Biochemist: One arginine catches my eye here. It sits on a strand of the target, the protein component of a gammaproteobacterial ribonuclease P, and several side chains from the binder's third loop (CDR3) crowd around it. Phenylalanines line the neighbouring helix.
The target's sequence is: MERPVPGQGYGFPRSHRLASPVEFRFVFEDACRSSDSWLTVLARPNSLAHPRLGLALSRKQIRKAVDRNRIKRLVRESFRLRQAQLGTIDYVVMARTPATSVNSAVLLRALEKHWLILTRRCSGSSSP
The binder is a nanobody, numbered straight along its chain, and it starts as: EVQLVESGGGLVQAGGSLRLSCVASGINPDLYYMAWYRQPPGNERDWVATILDEETYYADSVKGRFTVSRDNAKNTLYLQMNSLEPEDTATYYCWDISDDIWGQGTLVTVSS

Modelled complex:
């Protein structure tokens, strides 16, 4: 059972998740992109008061459920802890096969870099 | 590095059908994070469809008429276009989202 940390404002409630086809389509229509050897992140400014996160991990590229669950946990943790700095932007995170063999600290640093790039790039696009 | 080549475009009458192909080549190509875009004459590129692994997403203007599919054995992404309308006239591009690689495009012209 996934639970937010009580009283700290770092939860990951359903309102902060992209899960439906319509929510993913929204991002795909006009996204900013940031990518490296491990991760590809798409982002689009939304009209909400908070960011949202969707995960799209290929079962073919990342065959083992344990590997997919590890990456999902790391992405969700990073997103959850950085919400105040992520703007009002929807993000879709995809992972490439090399992400399964790189340590967690490297993935978290990569995520931080992607968050920074996209919050600046997408905010600039929607509000020149 | 992966290279993408689209084909299957041409002239078709309104109401007709076409199937576009996007063939990926290079060392170890994969087609799990792919999209189709189109550029109508004199306009910007518009999103058409995205495939992420087994999940597909479509623009409202093509939903129900267009279908994306993938044949990994042939390293080919397909766009089946049915019930074509003159507004579907465009150069169609496939896009490898992960590597940011675009094909050269294939022209589709739909006459009334």
């Amino acid at each position: 059972m996934e639970r937010p940390v009580p009283g700290q404002g770092y939860g990951f409630p359903r309102s902060h998740r992209l899960a439906s086809p319509v929510e993913f389509r929204f991002v795909f229509e006009d996204a900013c992109r940031s990518s490296d050897s491990w991760l590809t992140v798409l982002a689009r400014p939304n009209s909400l008061a908070h960011p949202r996160l969707g995960l799209a991990l290929s079962r073919k590229q990342i065959r083992k459920a344990v590997d997919r669950n590890r990456i999902k946990r790391l992405v969700r943790e990073s997103f959850r802890l950085r919400q105040a700095q992520l703007g009002t932007i929807d993000y879709v995170v995809m992972a490439r096969t090399p992400a399964t063999s790189v340590n967690s600290a490297v993935l978290l640093r990569a995520l931080e870099k992607h968050w920074l790039i996209l919050t600046r790039r997408c905010s600039g696009s929607s509000s020149p | 590095e992966v290279q993408l080549v689209e084909s299957g475009g041409g002239l078709v009458q309104a109401g007709g059908s076409l199937r576009l192909s996007c063939v990926a080549s290079g060392i170890n190509p994969d087609l799990y994070y792919m999209a189709w875009y189109r550029q109508p004459p004199g306009n910007e590129r518009d999103w058409v469809a995205t495939i992420l692994d087994e999940e597909t997403y479509y623009a409202d203007s093509v939903k129900g008429r267009f279908t994306v599919s993938r044949d990994n054995a042939k390293n080919t992404l397909y766009l089946q276009m049915n019930s074509l309308e003159p507004e579907d006239t465009a150069t169609y591009y496939c896009w490898d989202i992960s590597d940011d690689i675009w094909g050269q495009g294939t022209l589709v012209t739909v006459s009334s």
What do we know about this pair?

Structural biologist: Only what is modelled. The structures are predictions, and every verdict on binding here comes from computed interface scores, not from experiment. In the starting model, the binder's Asp100 forms a salt bridge with that arginine, the target's Arg33. CDR2 lies against the target's Phe28, and CDR1 reaches the target's loop from Leu57 to Gln61.

Biochemist: Trial 1 is p.Tyr33Phe, in CDR1. The tyrosine hydrogen-bonds to the backbone of the target's Ala56, Ser58 and Ala95, and rests on Ser58 and Met94. What happens without its hydroxyl?

Structural biologist: The substitution is predicted to be helpful, and it becomes the current lead. Phe33 keeps Met94 but loses the hydrogen bonds, so the contact list alone doesn't explain the gain. Perhaps a purely nonpolar ring is better suited to sitting beside Met94.

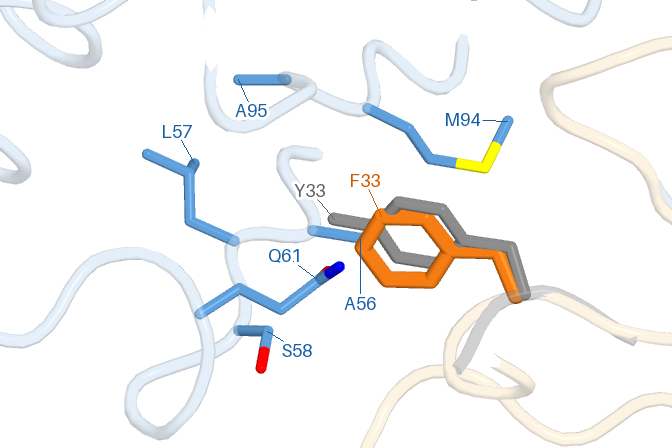
Close-up of p.Tyr33Phe, old side chain gray and new one orange, with the target's Ala56, Leu57, Ser58, Gln61, Met94 and Ala95 in blue. Only one of the repeated predictions is pictured each time, with dashes for its possible hydrogen bonds; the discussion ignores those that don't recur across predictions.

Biochemist: Trial 2 moves to CDR2 with p.Asp53His. The aspartate touches and hydrogen-bonds to the target's Ser58, and also bonds to the backbone of Arg59. Can histidine stand in?

Structural biologist: By the model, the histidine version is much less likely to bind, so the current lead stays. The new side chain has no reliable placement, which leaves no contacts to compare. The likely loss is the acid's negative charge, beside a loop that carries Arg59 and Lys60.

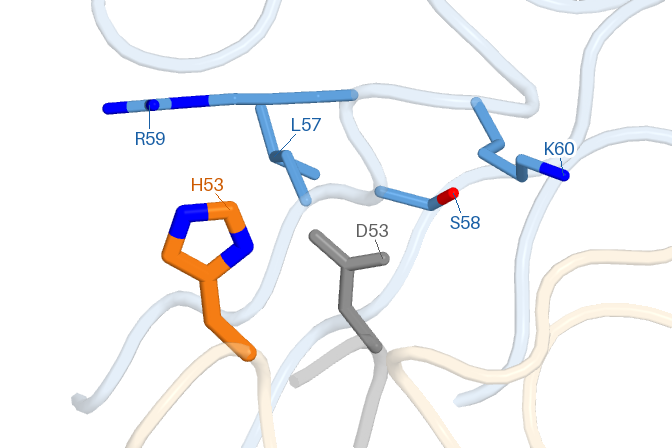
Close-up of p.Asp53His with the target's Leu57, Ser58, Arg59 and Lys60.

Biochemist: Next door, trial 3 is p.Glu54Trp. The glutamate forms a salt bridge with the target's Lys60. Does a large aromatic do as well?

Structural biologist: It ranks worse, and the current lead is unchanged. Trp54 lies on the target's Ala56, and the salt bridge is gone. Elsewhere, the binder's Asp30 loses its hydrogen bond to Gln61, and Ile97 loses its contacts with Arg33 and Leu42. Losing an acid opposite a lysine is a plausible cause, though those wider shifts may contribute.

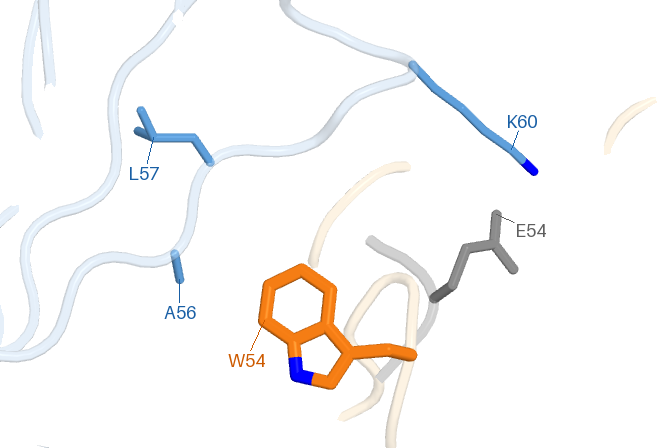
Close-up of p.Glu54Trp with the target's Ala56, Leu57 and Lys60.

Biochemist: Trial 4 is in CDR3: p.Ser98Pro. The serine's backbone hydrogen-bonds to the target's Arg33 and Ser35, while its side chain sits on Arg96. What does proline do there?

Structural biologist: It comes out ahead in the prediction and is carried forward. Pro98 shows the same contacts as the serine, so they don't account for the improvement. One guess is that a nonpolar side chain suits this spot better than a hydroxyl.

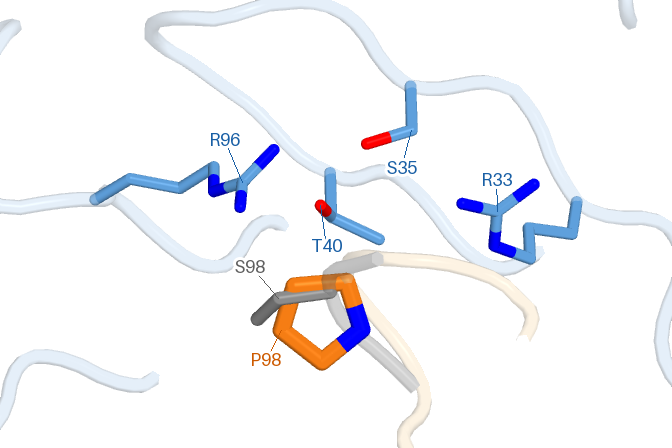
Close-up of p.Ser98Pro with the target's Arg33, Ser35, Thr40 and Arg96.

Biochemist: Back in CDR1, trial 5 is p.Tyr32Asp. The tyrosine lies against the target's Lys60 and Gln61. Would an acid near that lysine be useful?

Structural biologist: The prediction puts it behind the current lead, which stays. Asp32 turns to the target's Ser58, touching and hydrogen-bonding to it, while the binder's Asp53 loses its own hydrogen bond to that serine. The small acid probably gives up the broad surface that covered Lys60 and Gln61.

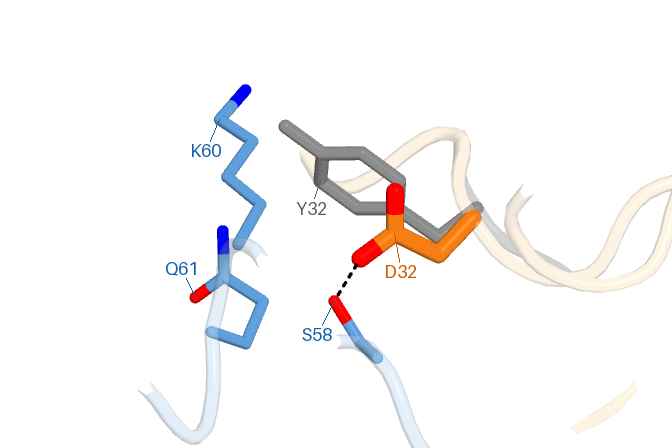
Close-up of p.Tyr32Asp with the target's Ser58, Lys60 and Gln61.

Biochemist: Trial 6 tests the arginine I began with, through p.Asp100Val. Asp100 packs against the target's Arg33 and forms a salt bridge with it. What if the charge goes?

Structural biologist: The substitution is predicted to be strongly harmful, and the current lead holds. The model can't place Val100 with confidence. Valine has no charge to pair with Arg33, which is the simplest explanation.

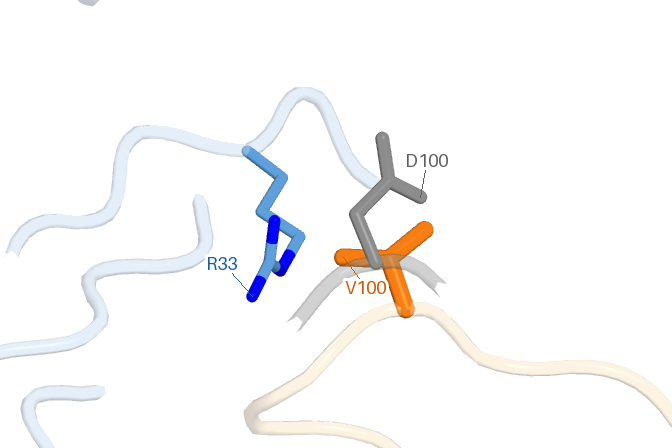
Close-up of p.Asp100Val with the target's Arg33.

Biochemist: Trial 7 is p.Thr50Leu, in CDR2. The threonine touches the target's Phe28. Does a larger, nonpolar side chain fit?

Structural biologist: It ranks better and becomes the current lead. Leu50 reaches Pro21 as well as Phe28. Around it, the binder's Tyr37 swaps a hydrogen bond to the backbone of Phe28 for one to Glu29, and Trp47 loses contact with both of those residues. More nonpolar surface against Pro21 and Phe28 is the likely benefit.

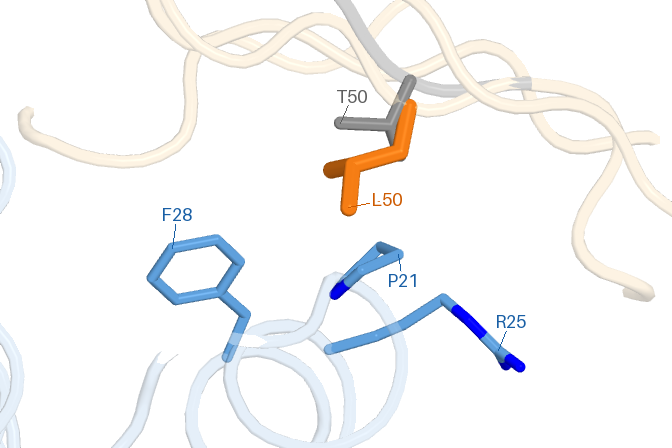
Close-up of p.Thr50Leu, the old binder laid onto the new pose, with the target's Pro21, Arg25 and Phe28.

Biochemist: Trial 8 returns to the acid facing the target's Arg33, with p.Asp100Glu. The aspartate packs on that arginine and pairs with it. Glutamate keeps the charge and adds length. Is that enough?

Structural biologist: No, it ranks far worse, and the current lead remains. Yet Glu100 still packs on Arg33 and keeps the salt bridge, so the contacts don't explain the drop. The extra length may simply fit poorly.

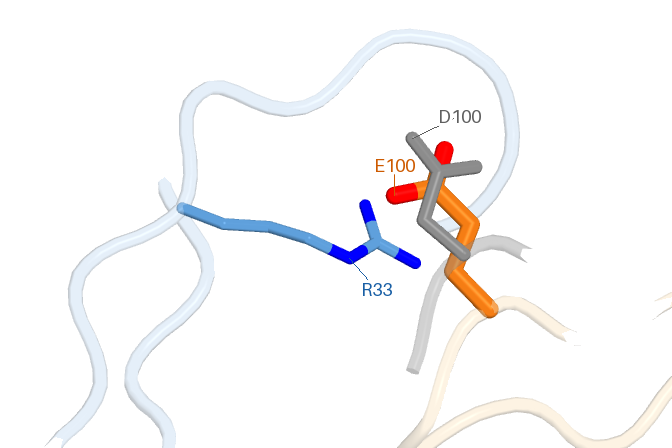
Close-up of p.Asp100Glu with the target's Arg33.

Biochemist: Trial 9 is p.Asp53Arg, reversing the charge at a position we have seen before. The aspartate still holds the target's Ser58 and the backbone of Arg59. What does arginine find?

Structural biologist: It finds only a hydrogen bond to the backbone of the target's Leu55, and by the model this version is much less likely to bind. The current lead stays. A positive side chain is probably unwelcome near Arg59 and Lys60.

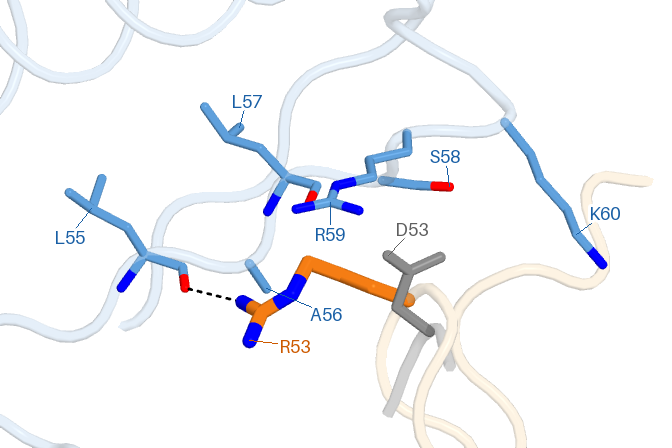
Close-up of p.Asp53Arg with the target's Leu55, Ala56, Leu57, Ser58, Arg59 and Lys60.

Biochemist: Trial 10 is a small trim in CDR2, p.Leu52Val. The leucine packs against the target's Phe24 and Phe28. Does one carbon matter?

Structural biologist: In the prediction it matters a great deal: the substitution falls far behind, and the current lead is kept. Val52 holds no steady contact with the target. The shorter side chain probably fails to fill the space beside the two phenylalanines.

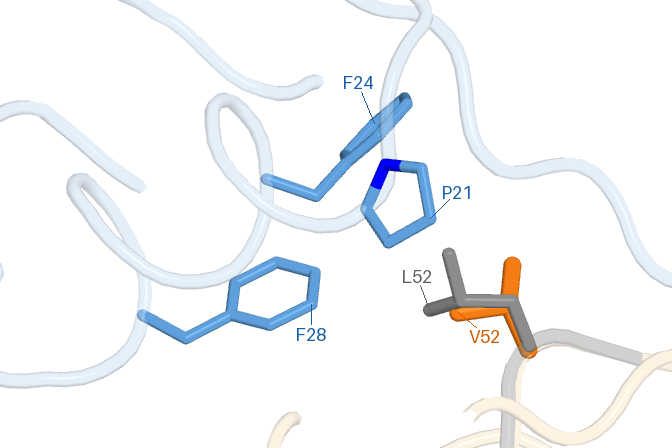
Close-up of p.Leu52Val with the target's Pro21, Phe24 and Phe28.

Biochemist: Trial 11 is p.Tyr32Ile. In the current lead, the tyrosine rests on the target's Lys60. Is an aromatic ring needed?

Structural biologist: Apparently not. The substitution is predicted to be harmless, with no real change in rank, so the current lead stays. Ile32 touches Ser58, Lys60 and Gln61, while the binder's Phe33 loses Leu57. A bulky nonpolar side chain seems able to cover this patch too.

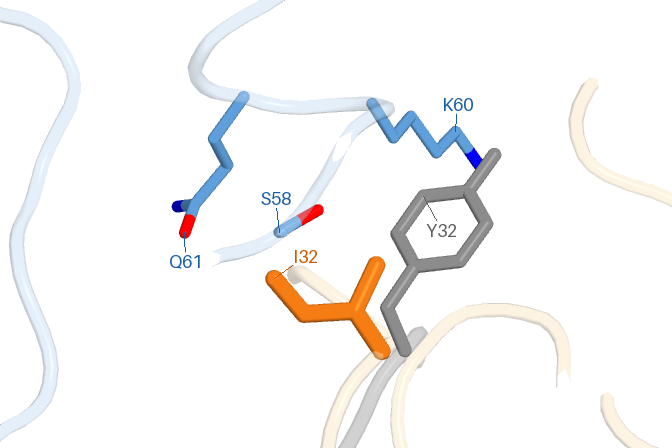
Close-up of p.Tyr32Ile with the target's Ser58, Lys60 and Gln61.

Biochemist: Trial 12 is p.Tyr57Val, at the end of CDR2. The tyrosine sits on the target's Pro21. What does valine change?

Structural biologist: Very little: the two versions rank about level, and the current lead is retained. Val57 still meets Pro21, and the binder's Leu52 trades Phe24 for Pro21. A modest nonpolar side chain may be all that this edge requires.

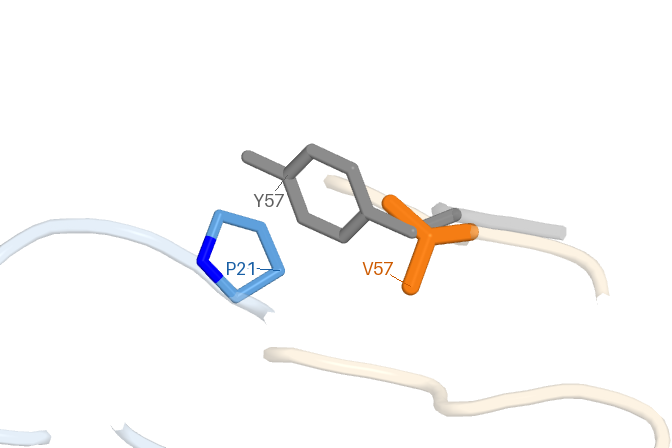
Close-up of p.Tyr57Val with the target's Pro21.

Biochemist: Trial 13 is p.Phe33Ala, at the position changed in trial 1. The phenylalanine now touches the target's Ala56, Leu57, Ser58 and Met94. What if the ring is removed?

Structural biologist: The model rates this as far less likely to bind, so the current lead stands. Ala33 makes only a faint contact with Met94. The binder's Tyr32 shifts onto Leu57, but that doesn't rescue the score. Alanine is probably too small to fill the space.

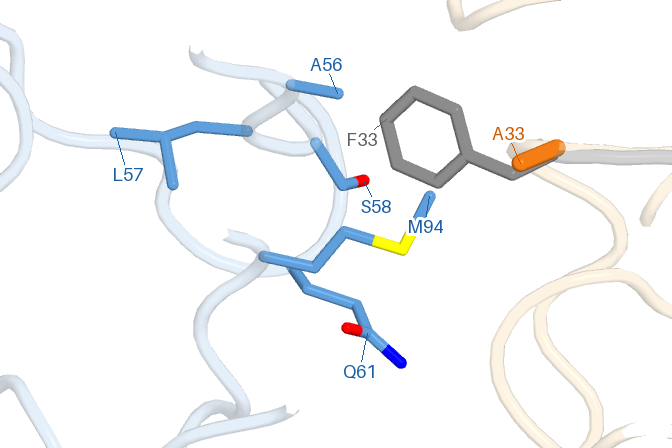
Close-up of p.Phe33Ala with the target's Ala56, Leu57, Ser58, Gln61 and Met94.

Biochemist: Trial 14 is p.Pro98Val. In the current lead, the proline lies on the target's Met94. Is proline itself essential?

Structural biologist: The prediction sees no meaningful difference, and the current lead is kept. Val98 also lies on Met94, and its backbone hydrogen-bonds to Arg33. That fits the idea that a nonpolar side chain is what counts here.

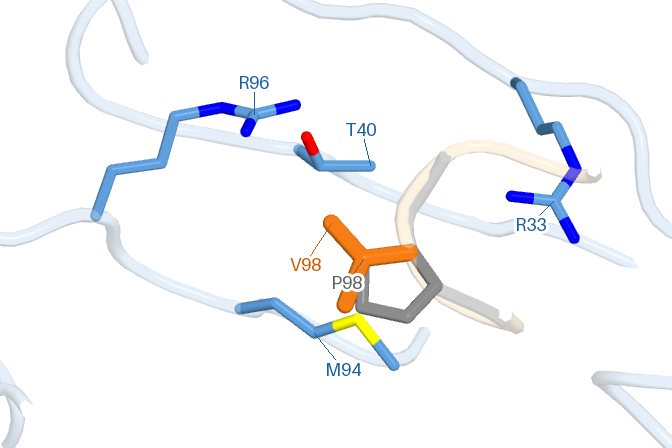
Close-up of p.Pro98Val with the target's Arg33, Thr40, Met94 and Arg96.

Biochemist: Trial 15 is p.Asp53Leu. The aspartate's partners are again the target's Ser58 and the backbone of Arg59. Can nonpolar contact replace them?

Structural biologist: This one is predicted to be strongly harmful, and the current lead is unchanged. Leu53 rests on Ala56 and makes none of the aspartate's hydrogen bonds, which leucine's side chain cannot form.

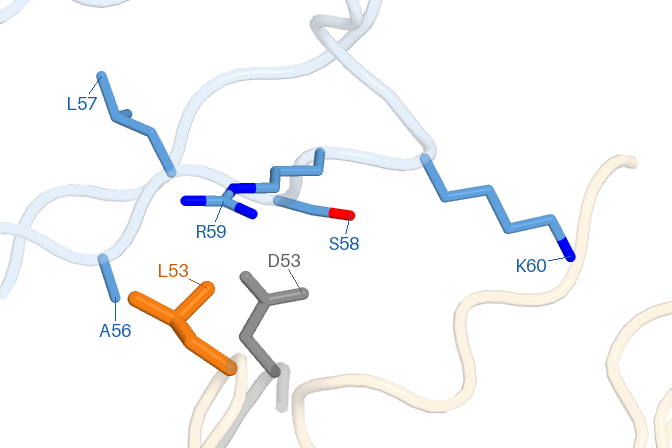
Close-up of p.Asp53Leu with the target's Ala56, Leu57, Ser58, Arg59 and Lys60.

Biochemist: Trial 16 is p.Tyr32Leu. The tyrosine's contact is the target's Lys60. How does leucine compare?

Structural biologist: It performs on a par with the tyrosine, so the current lead is not replaced. Leu32 covers Lys60 and Gln61, though the binder's Phe33 loses Leu57. As with isoleucine, nonpolar bulk seems to be sufficient.

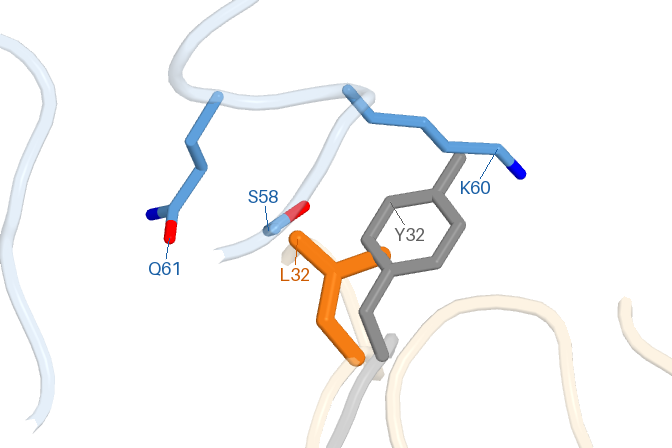
Close-up of p.Tyr32Leu with the target's Ser58, Lys60 and Gln61.

Biochemist: Where does that leave the design?

Structural biologist: The best design is the lead from trial 7, which carries p.Tyr33Phe+p.Thr50Leu+p.Ser98Pro. It ranks far better than the start, and its modelled interface is confident.
The final binder reads: EVQLVESGGGLVQAGGSLRLSCVASGINPDLYFMAWYRQPPGNERDWVALILDEETYYADSVKGRFTVSRDNAKNTLYLQMNSLEPEDTATYYCWDIPDDIWGQGTLVTVSS

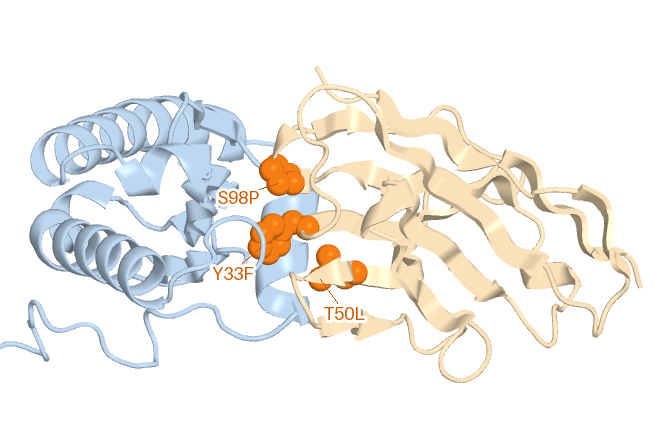
The whole final complex, target pale blue and binder pale orange, with the side chains that differ from the start as orange spheres.

Biochemist: So what does this target want from a binder?

Structural biologist: The predictions favor acids at two exact points. Position 100 needs aspartate for the target's Arg33: valine loses the charge, and even glutamate ranks far worse. Position 53 needs aspartate for Ser58 and the backbone of Arg59, since histidine, arginine and leucine all fall far behind. Glutamate at 54 also looks worth keeping near Arg59 and Lys60, though only tryptophan has been tried against it.

Between those points, the predictions favor nonpolar side chains of the right size. Leucine at 50 and 52 suits the surface formed by Pro21, Phe24 and Phe28, and valine is too short at 52. Phenylalanine at 33 beats both tyrosine and alanine near Met94. Position 98 prefers proline to serine, with valine about equal to proline. Position 32 accepts tyrosine, isoleucine or leucine but not aspartate, and position 57 tolerates tyrosine or valine.

What to avoid, then, is changing the acids at 53 and 100, or shrinking the side chains at 33 and 52. All of this remains a computed picture, and whether the design truly binds is unknown.